Designing a minibinder against a bacterial RelE/StbE family toxin

How do you grip a surface where greasy side chains sit right beside charged ones? Covering a hydrophobic group usually pays, but taking water away from a neighboring charge is costly unless it finds a partner. That is the problem posed by this mostly helical site on a bacterial RelE/StbE family addiction module toxin.

Here is the target: MKLEWTGFALADRDAIFDFIEVDSPRSAVFVDDAVKEQVQQVLLFPESGRPGRVIGTRELVVRNLPYVIAYRVSDGVVRILRVLHTAQQWPDDLPH

And here is our starting binder, 68 residues long: RSLKEIIQEILDSADPEFAEEYEEIRRERIAAARSEDELIIAALKEVSIGGSGPEAWELKEELLERLQ

The two are predicted to dock like this:
């Protein structure tokens, strides 16, 4: 399996980092590391996420954190589409 | 070693799995830093979001220590 990050998903990680580092740079690093760890689980077990709100996508909650990874699996590639807060309004569509 | 050297190491170790659009954001973030603390935080973001493996972990800890 290959891993790809969309620019939107990287921007999501960037915004999450900015939000947290205001209070604690160490916590911002911890949360981003947790996101990366969960993505590694998706690479090993692509079916572990639930079917997503957008058709053709899957969603996996980052363990013990209020974040959801939205991803797609196609042609041996796991593409991370967004990383969203669980209370956040989901977009009408996801990047390709 | 200096912050300049740490940052150059991070930029040289870019992960090819990233989208090209994000690489421009990374460079602009470092260029926009106006203080040593802002530069350290920008570098932490680069190594966290853009880095992997044992070297990235060591760089993150070094950068976190510099903020104290």
């Amino acid at each position: 399996m290959k891993l790809e990050w969309t620019g939107f998903a990287l921007a999501d990680r960037d915004a999450i980092f900015d939000f947290i580092e205001v209070d604690s740079p160490r916590s911002a690093v911890f949360v981003d590391d947790a996101v990366k760890e969960q993505v590694q689980q998706v690479l090993l077990f692509p079916e572990s996420g639930r079917p997503g709100r957008v058709i053709g996508t899957r969603e996996l909650v980052v363990r013990n954190l209020p974040y959801v990874i939205a991803y797609r699996v196609s042609d041996g590639v796991v593409r991370i589409l967004r990383v969203l807060h669980t209370a956040q309004q989901w977009p009408d569509d996801l990047p390709h | 070693r200096s912050l300049k050297e740490i940052i150059q190491e991070i930029l040289d170790s870019a992960d090819p799995e990233f989208a090209e659009e994000y690489e421009e954001i990374r460079r602009e973030r470092i260029a926009a830093a106006r203080s040593e603390d802002e530069l350290i935080i920008a570098a932490l973001k680069e190594v966290s979001i853009g880095g992997s493996g044992p070297e990235a972990w060591e760089l993150k800890e070094e950068l976190l220590e510099r903020l104290q």

Every structure and every shift in binding comes from a computer model judging predicted interfaces, and none is measured. Each variant mutates the best binder so far, which we call the incumbent.

1. We begin with A19V+L44E. The binder's loop residue Ala19 grazes target Trp5 and Leu10, while Leu44, in helix 3, brushes target Phe17, Pro25 and Val29. Predicted affinity falls sharply, and the model finds no reliable binding arrangement. A carboxylate facing that nonpolar patch is a plausible cause, though we cannot separate the two mutations.

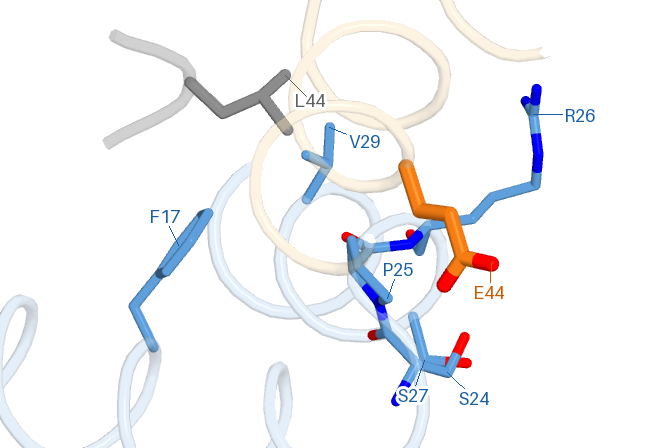
L44E, laid onto the earlier design's pose near target Phe17, Pro25 and Val29, with the old side chain gray, the new one orange and target residues blue. Throughout, dashed lines are the polar contacts of just the one model drawn; the discussion ignores those that don't recur across predictions.

2. K60I replaces a helix 4 lysine that rests on target Val29, pairs with Asp33 and sits near the like charge of Lys36. The mutation is predicted to be tolerated, without gain, so we leave it behind. Isoleucine keeps the Val29 contact, and binder Trp57 now meets target Val29 and Asp33. Added packing and relieved repulsion may offset the lost salt bridge.

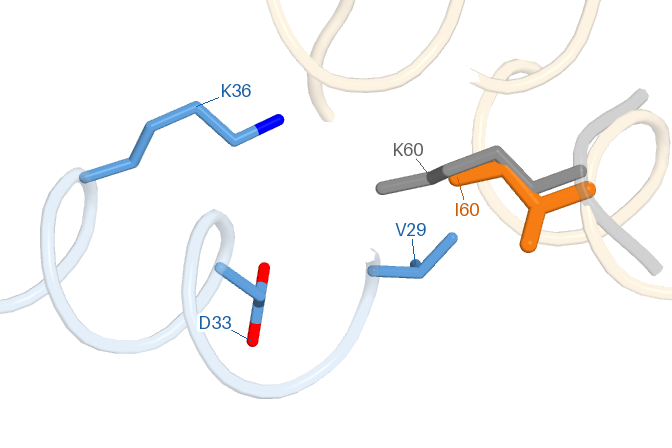
K60I beside target Val29, Asp33 and Lys36.

3. L44M+I49V changes the lightly engaged Leu44 and its helix 3 neighbor Ile49, which lies against target Arg13 and Asp14 and hydrogen-bonds to Arg13 through its backbone. The calculation disfavors the pair. Met44 reaches target Pro25, while Val49 keeps both Arg13 interactions but loses Asp14. A more flexible chain at 44 or a shorter one at 49 could be responsible.

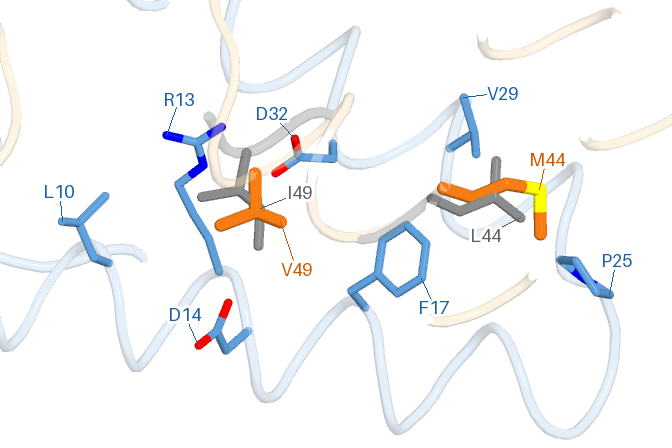
L44M+I49V with target Arg13, Asp14, Phe17 and Pro25.

4. Now take K45F. This helix 3 lysine leans on target Asp14 and Phe17 and forms salt bridges with Asp14 and Asp18. The swap is predicted to destabilize the complex, and no dependable placement emerges. A ring cannot pair with either aspartate, which probably explains the loss.

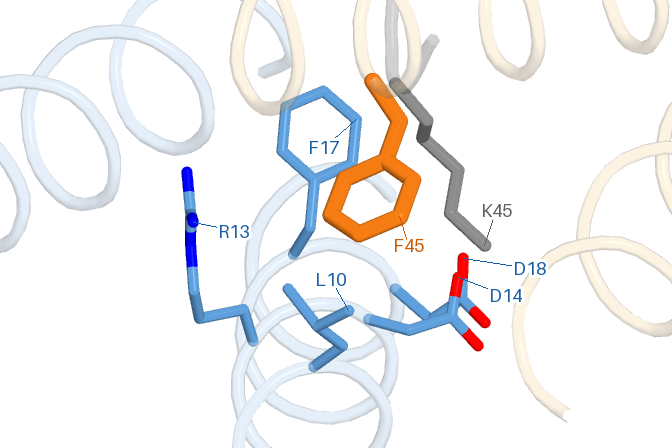
K45F near target Asp14, Phe17 and Asp18.

5. S48A alters a helix 3 serine that hydrogen-bonds to target Asp32 and, through its backbone, to Arg13 and Lys36. Predicted affinity holds about level, and the incumbent stays. The backbone bonds survive, and binder Leu64 picks up target Val29. The hydroxyl's bond to Asp32 therefore seems dispensable.

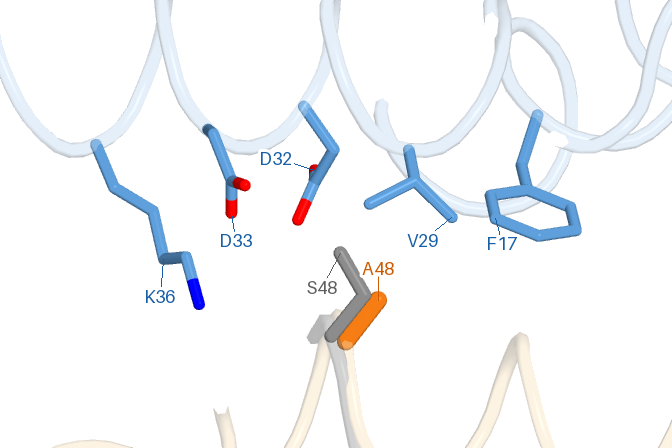
S48A alongside target Asp32 and Lys36.

6. In helix 4, L64F replaces a leucine lying across target Pro25 and Arg26. The calculation is essentially indifferent, so we keep leucine. The ring retains both contacts and adds target Val29, but extra bulk here apparently buys little.

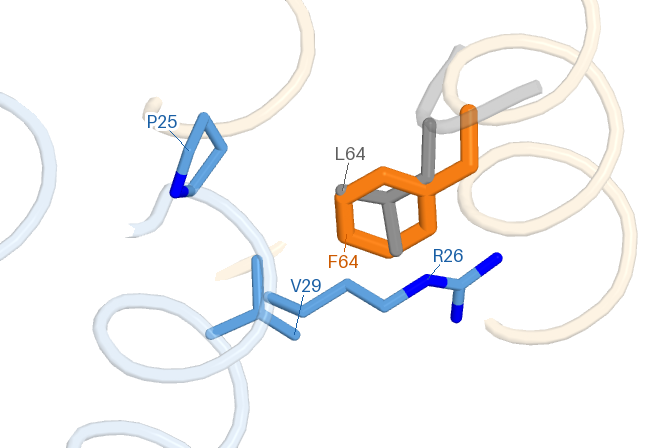
L64F with target Pro25, Arg26 and Val29.

7. E17W+S48Y introduces aromatics at loop residue Glu17, which skims target Leu3, Glu4 and Trp5, and at Ser48, the partner of target Asp32. Predicted affinity falls. Trp17 finds no lasting contact, while Tyr48 covers target Val29, Asp32 and Asp33. Some contacts appear elsewhere, but binder Lys60 loses Val29 and its salt bridge to Asp33. Tyrosine may crowd it out, although the tryptophan could also contribute.

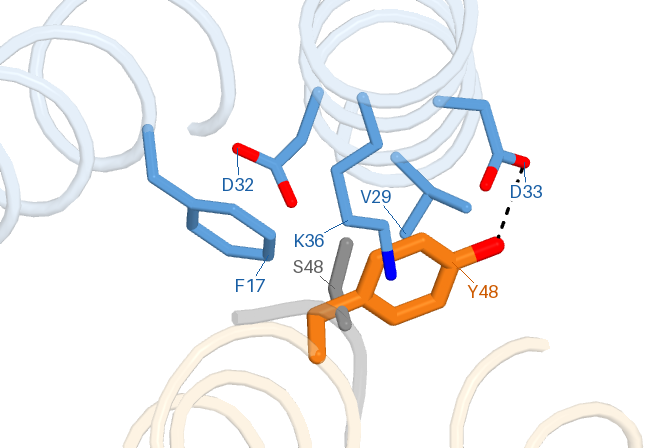
S48Y among target Val29, Asp32, Asp33 and Lys36.

8. Consider Y22S+L44F. Tyr22, in binder helix 2, rests on target Leu10, and Leu44 just reaches the patch around target Phe17. This variant is predicted to be severely damaging, and the model cannot place it with confidence. Serine may leave Leu10 uncovered, phenylalanine may fit poorly, or both.

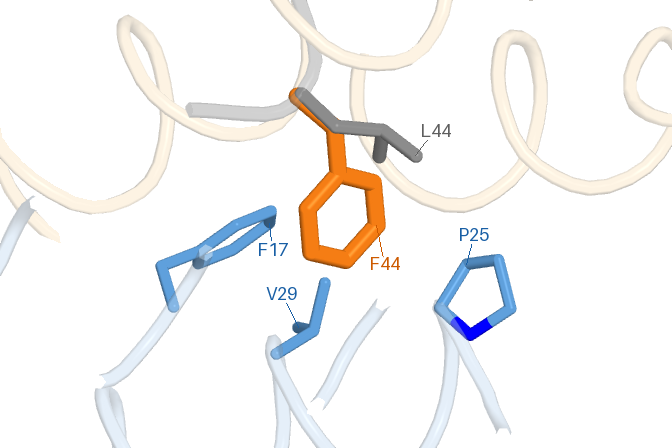
L44F, overlaid on the earlier design's pose, near target Phe17, Pro25 and Val29.

9. A14V+S48T changes a binder loop alanine with no persistent target contact, along with the serine bonded to target Asp32. Predicted affinity rises, and this becomes the incumbent. Thr48 nestles against target Phe17, Val29 and Asp32, keeping the backbone bond to Lys36, though not the hydrogen bonds to Arg13 and Asp32. Binder Leu44 also settles onto Val29, while Val14 remains unengaged. Threonine's extra methyl plausibly fills a small hollow, but neither mutation is tested alone.

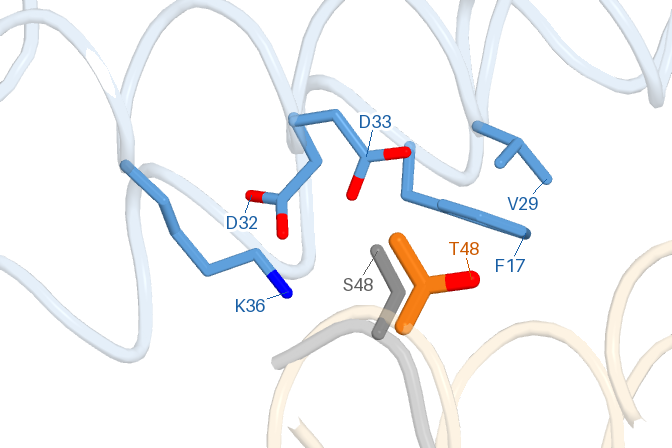
S48T next to target Phe17, Val29 and Asp32.

10. L44E+L64P replaces two leucines, the first now seated on target Phe17 and Val29, the second on Pro25 and Arg26. The calculation strongly disfavors this variant and yields no convincing complex. Burying a charge and putting proline inside a helix are both likely liabilities.

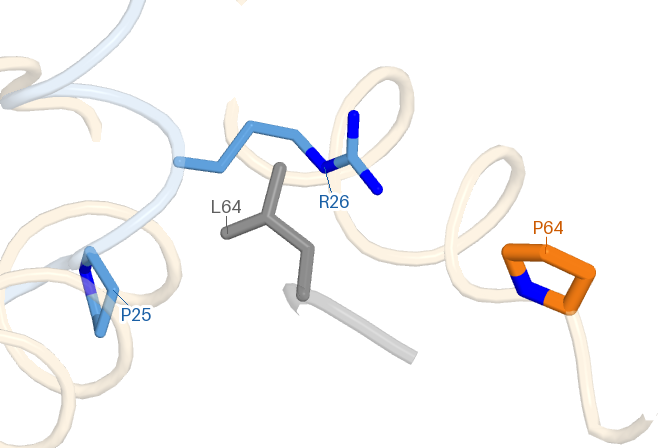
L64P, superimposed on the earlier design's pose, beside target Pro25 and Arg26.

11. A19P changes the loop alanine that, in this incumbent, only grazes target Leu10. It is predicted to stabilize the complex greatly, and we carry it forward. Pro19 now presses on Leu10. Binder Glu17 gains a backbone-to-backbone hydrogen bond with target Trp5, binder Phe18 regains its packing against that tryptophan, and binder Arg29 closes against target Asp14. Proline restricts the backbone, so it may hold this loop in a shape suited to the target's strand.

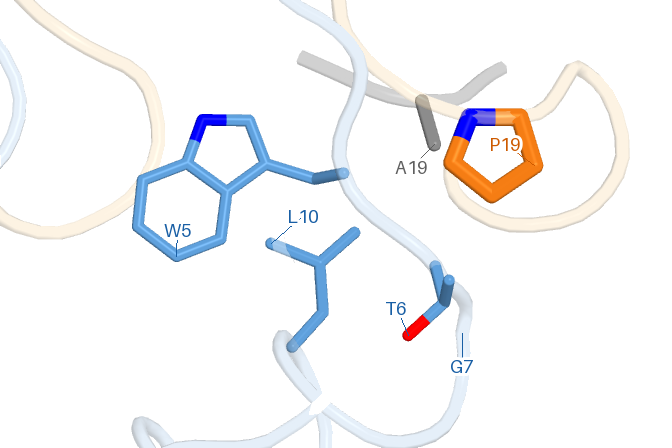
A19P with target Trp5, Thr6, Gly7 and Leu10.

12. F18K+T48H alters the loop phenylalanine covering target Trp5 and Leu10 and the threonine against target Phe17, Val29 and Asp32. Predicted affinity falls steeply, leaving the binding geometry uncertain. Lysine is probably a poor substitute on a hydrophobic surface, and histidine may be too large; their shares are unknown.

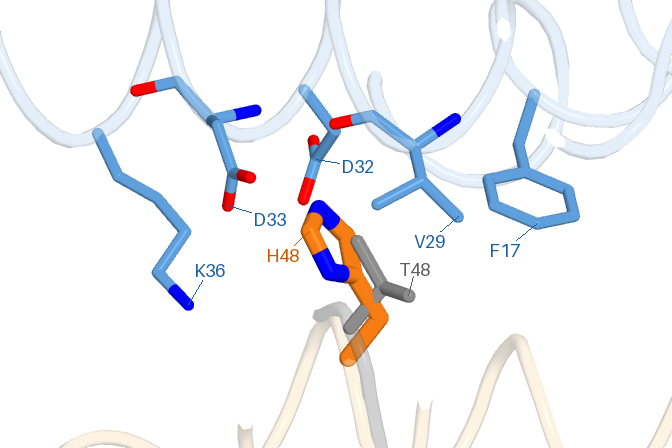
T48H near target Phe17, Val29 and Asp32.

13. I49L moves a branch in the helix 3 side chain touching target Arg13 and Asp14. The change is predicted to be advantageous and joins the incumbent. Leucine keeps the packing and backbone bond with Arg13 but gives up Asp14. Valine showed the same pattern in a disfavored pair, so contacts alone do not explain the gain. Leucine's stronger preference for helices might.

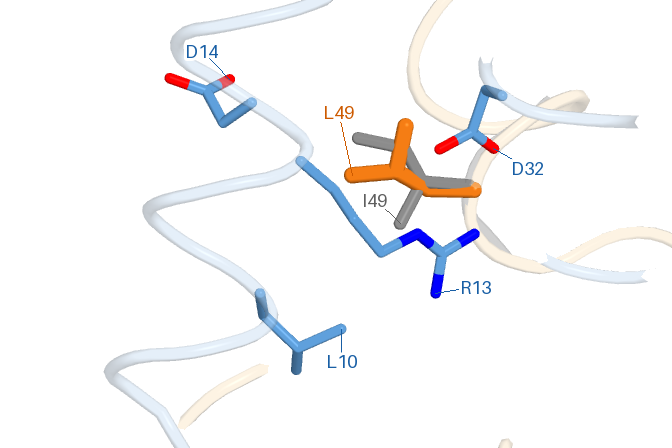
I49L beside target Leu10, Arg13 and Asp14.

14. P54E replaces a helix 4 proline that has no regular contact with the target. The calculation disfavors it. Glutamate finds no partner either, although binder Leu49 now touches target Asp14. The interface offers no clear explanation; perhaps proline helps set the start of this helix.

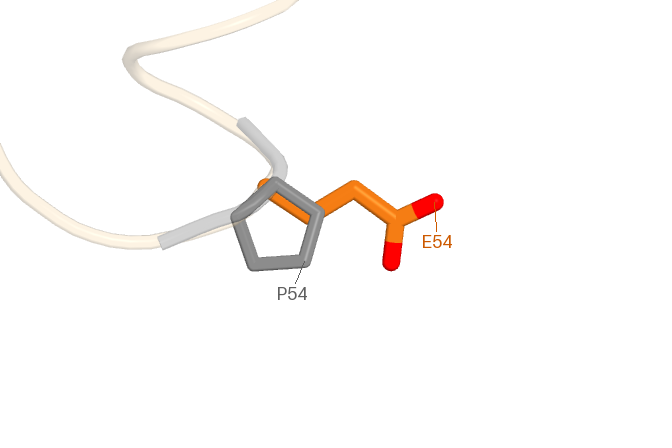
P54E, with no target residue near enough to draw.

15. L39K changes a helix 3 leucine, also without a consistent target contact. It is predicted to destabilize the complex severely. The lysine stays out of the interface, while target Asp14 gains packing from binder Leu49 and loses it from binder Arg29. Those shifts seem too modest for the effect, so the charge may be disturbing the binder's own core.

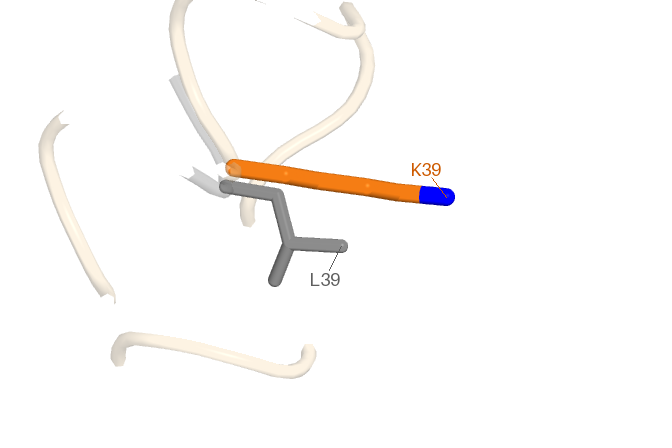
L39K, with no target residue within drawing range.

16. I41R puts arginine where a helix 3 isoleucine lies against target Glu21. The predicted result is highly damaging. Yet arginine keeps that contact and adds a salt bridge to Glu21, and binder Leu49 gains target Asp14 and Phe17. These contacts do not account for the loss. Possibly the ion pair fails to repay the cost of desolvating and immobilizing arginine.

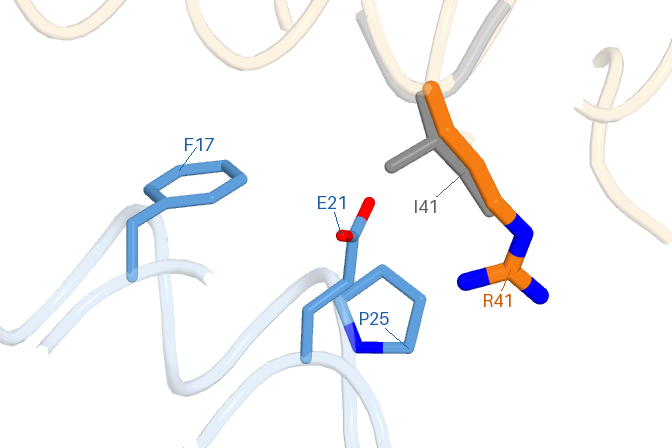
I41R with target Phe17, Glu21 and Pro25.

Our best design therefore carries A14V+A19P+S48T+I49L. Its interface is confidently modelled, and its predicted affinity is far above that of the starting binder.

Here is its sequence: RSLKEIIQEILDSVDPEFPEEYEEIRRERIAAARSEDELIIAALKEVTLGGSGPEAWELKEELLERLQ

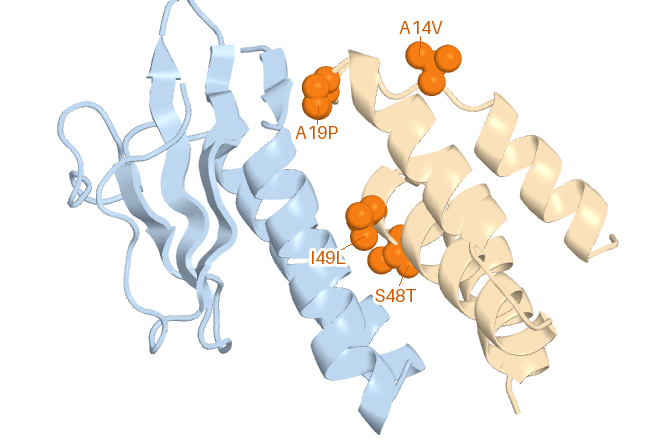
The whole final complex, with the target pale blue, the binder pale orange and the side chains changed by A14V+A19P+S48T+I49L as orange spheres.

So what does this target want? Around its Trp5 and Leu10, the predictions favor a hydrophobic cover from binder Phe18, Pro19 and Tyr22, with a backbone hydrogen bond from Glu17. Proline at 19 gives the clearest single gain. Against target Phe17 and Val29, they favor modest side chains, leucine at 44 and threonine at 48, though that evidence comes from paired mutations. Leucine at binder position 49 is preferred beside target Arg13.

The favored design also answers the target's charges: binder Arg29 pairs with target Asp14, binder Lys45 with target Asp14 and Asp18, and binder Glu61 with target Arg26. Binder positions 60 and 64 have some latitude, accepting isoleucine and phenylalanine respectively.

The predictions argue against trading the binder's Lys45 for a ring, Pro54 for glutamate, or Leu39 and Ile41 for positive charges, even when a salt bridge is on offer. Less certainly, they discourage charge at 18 or 44, rings at 44 or 48, a small residue at 22 and proline at 64.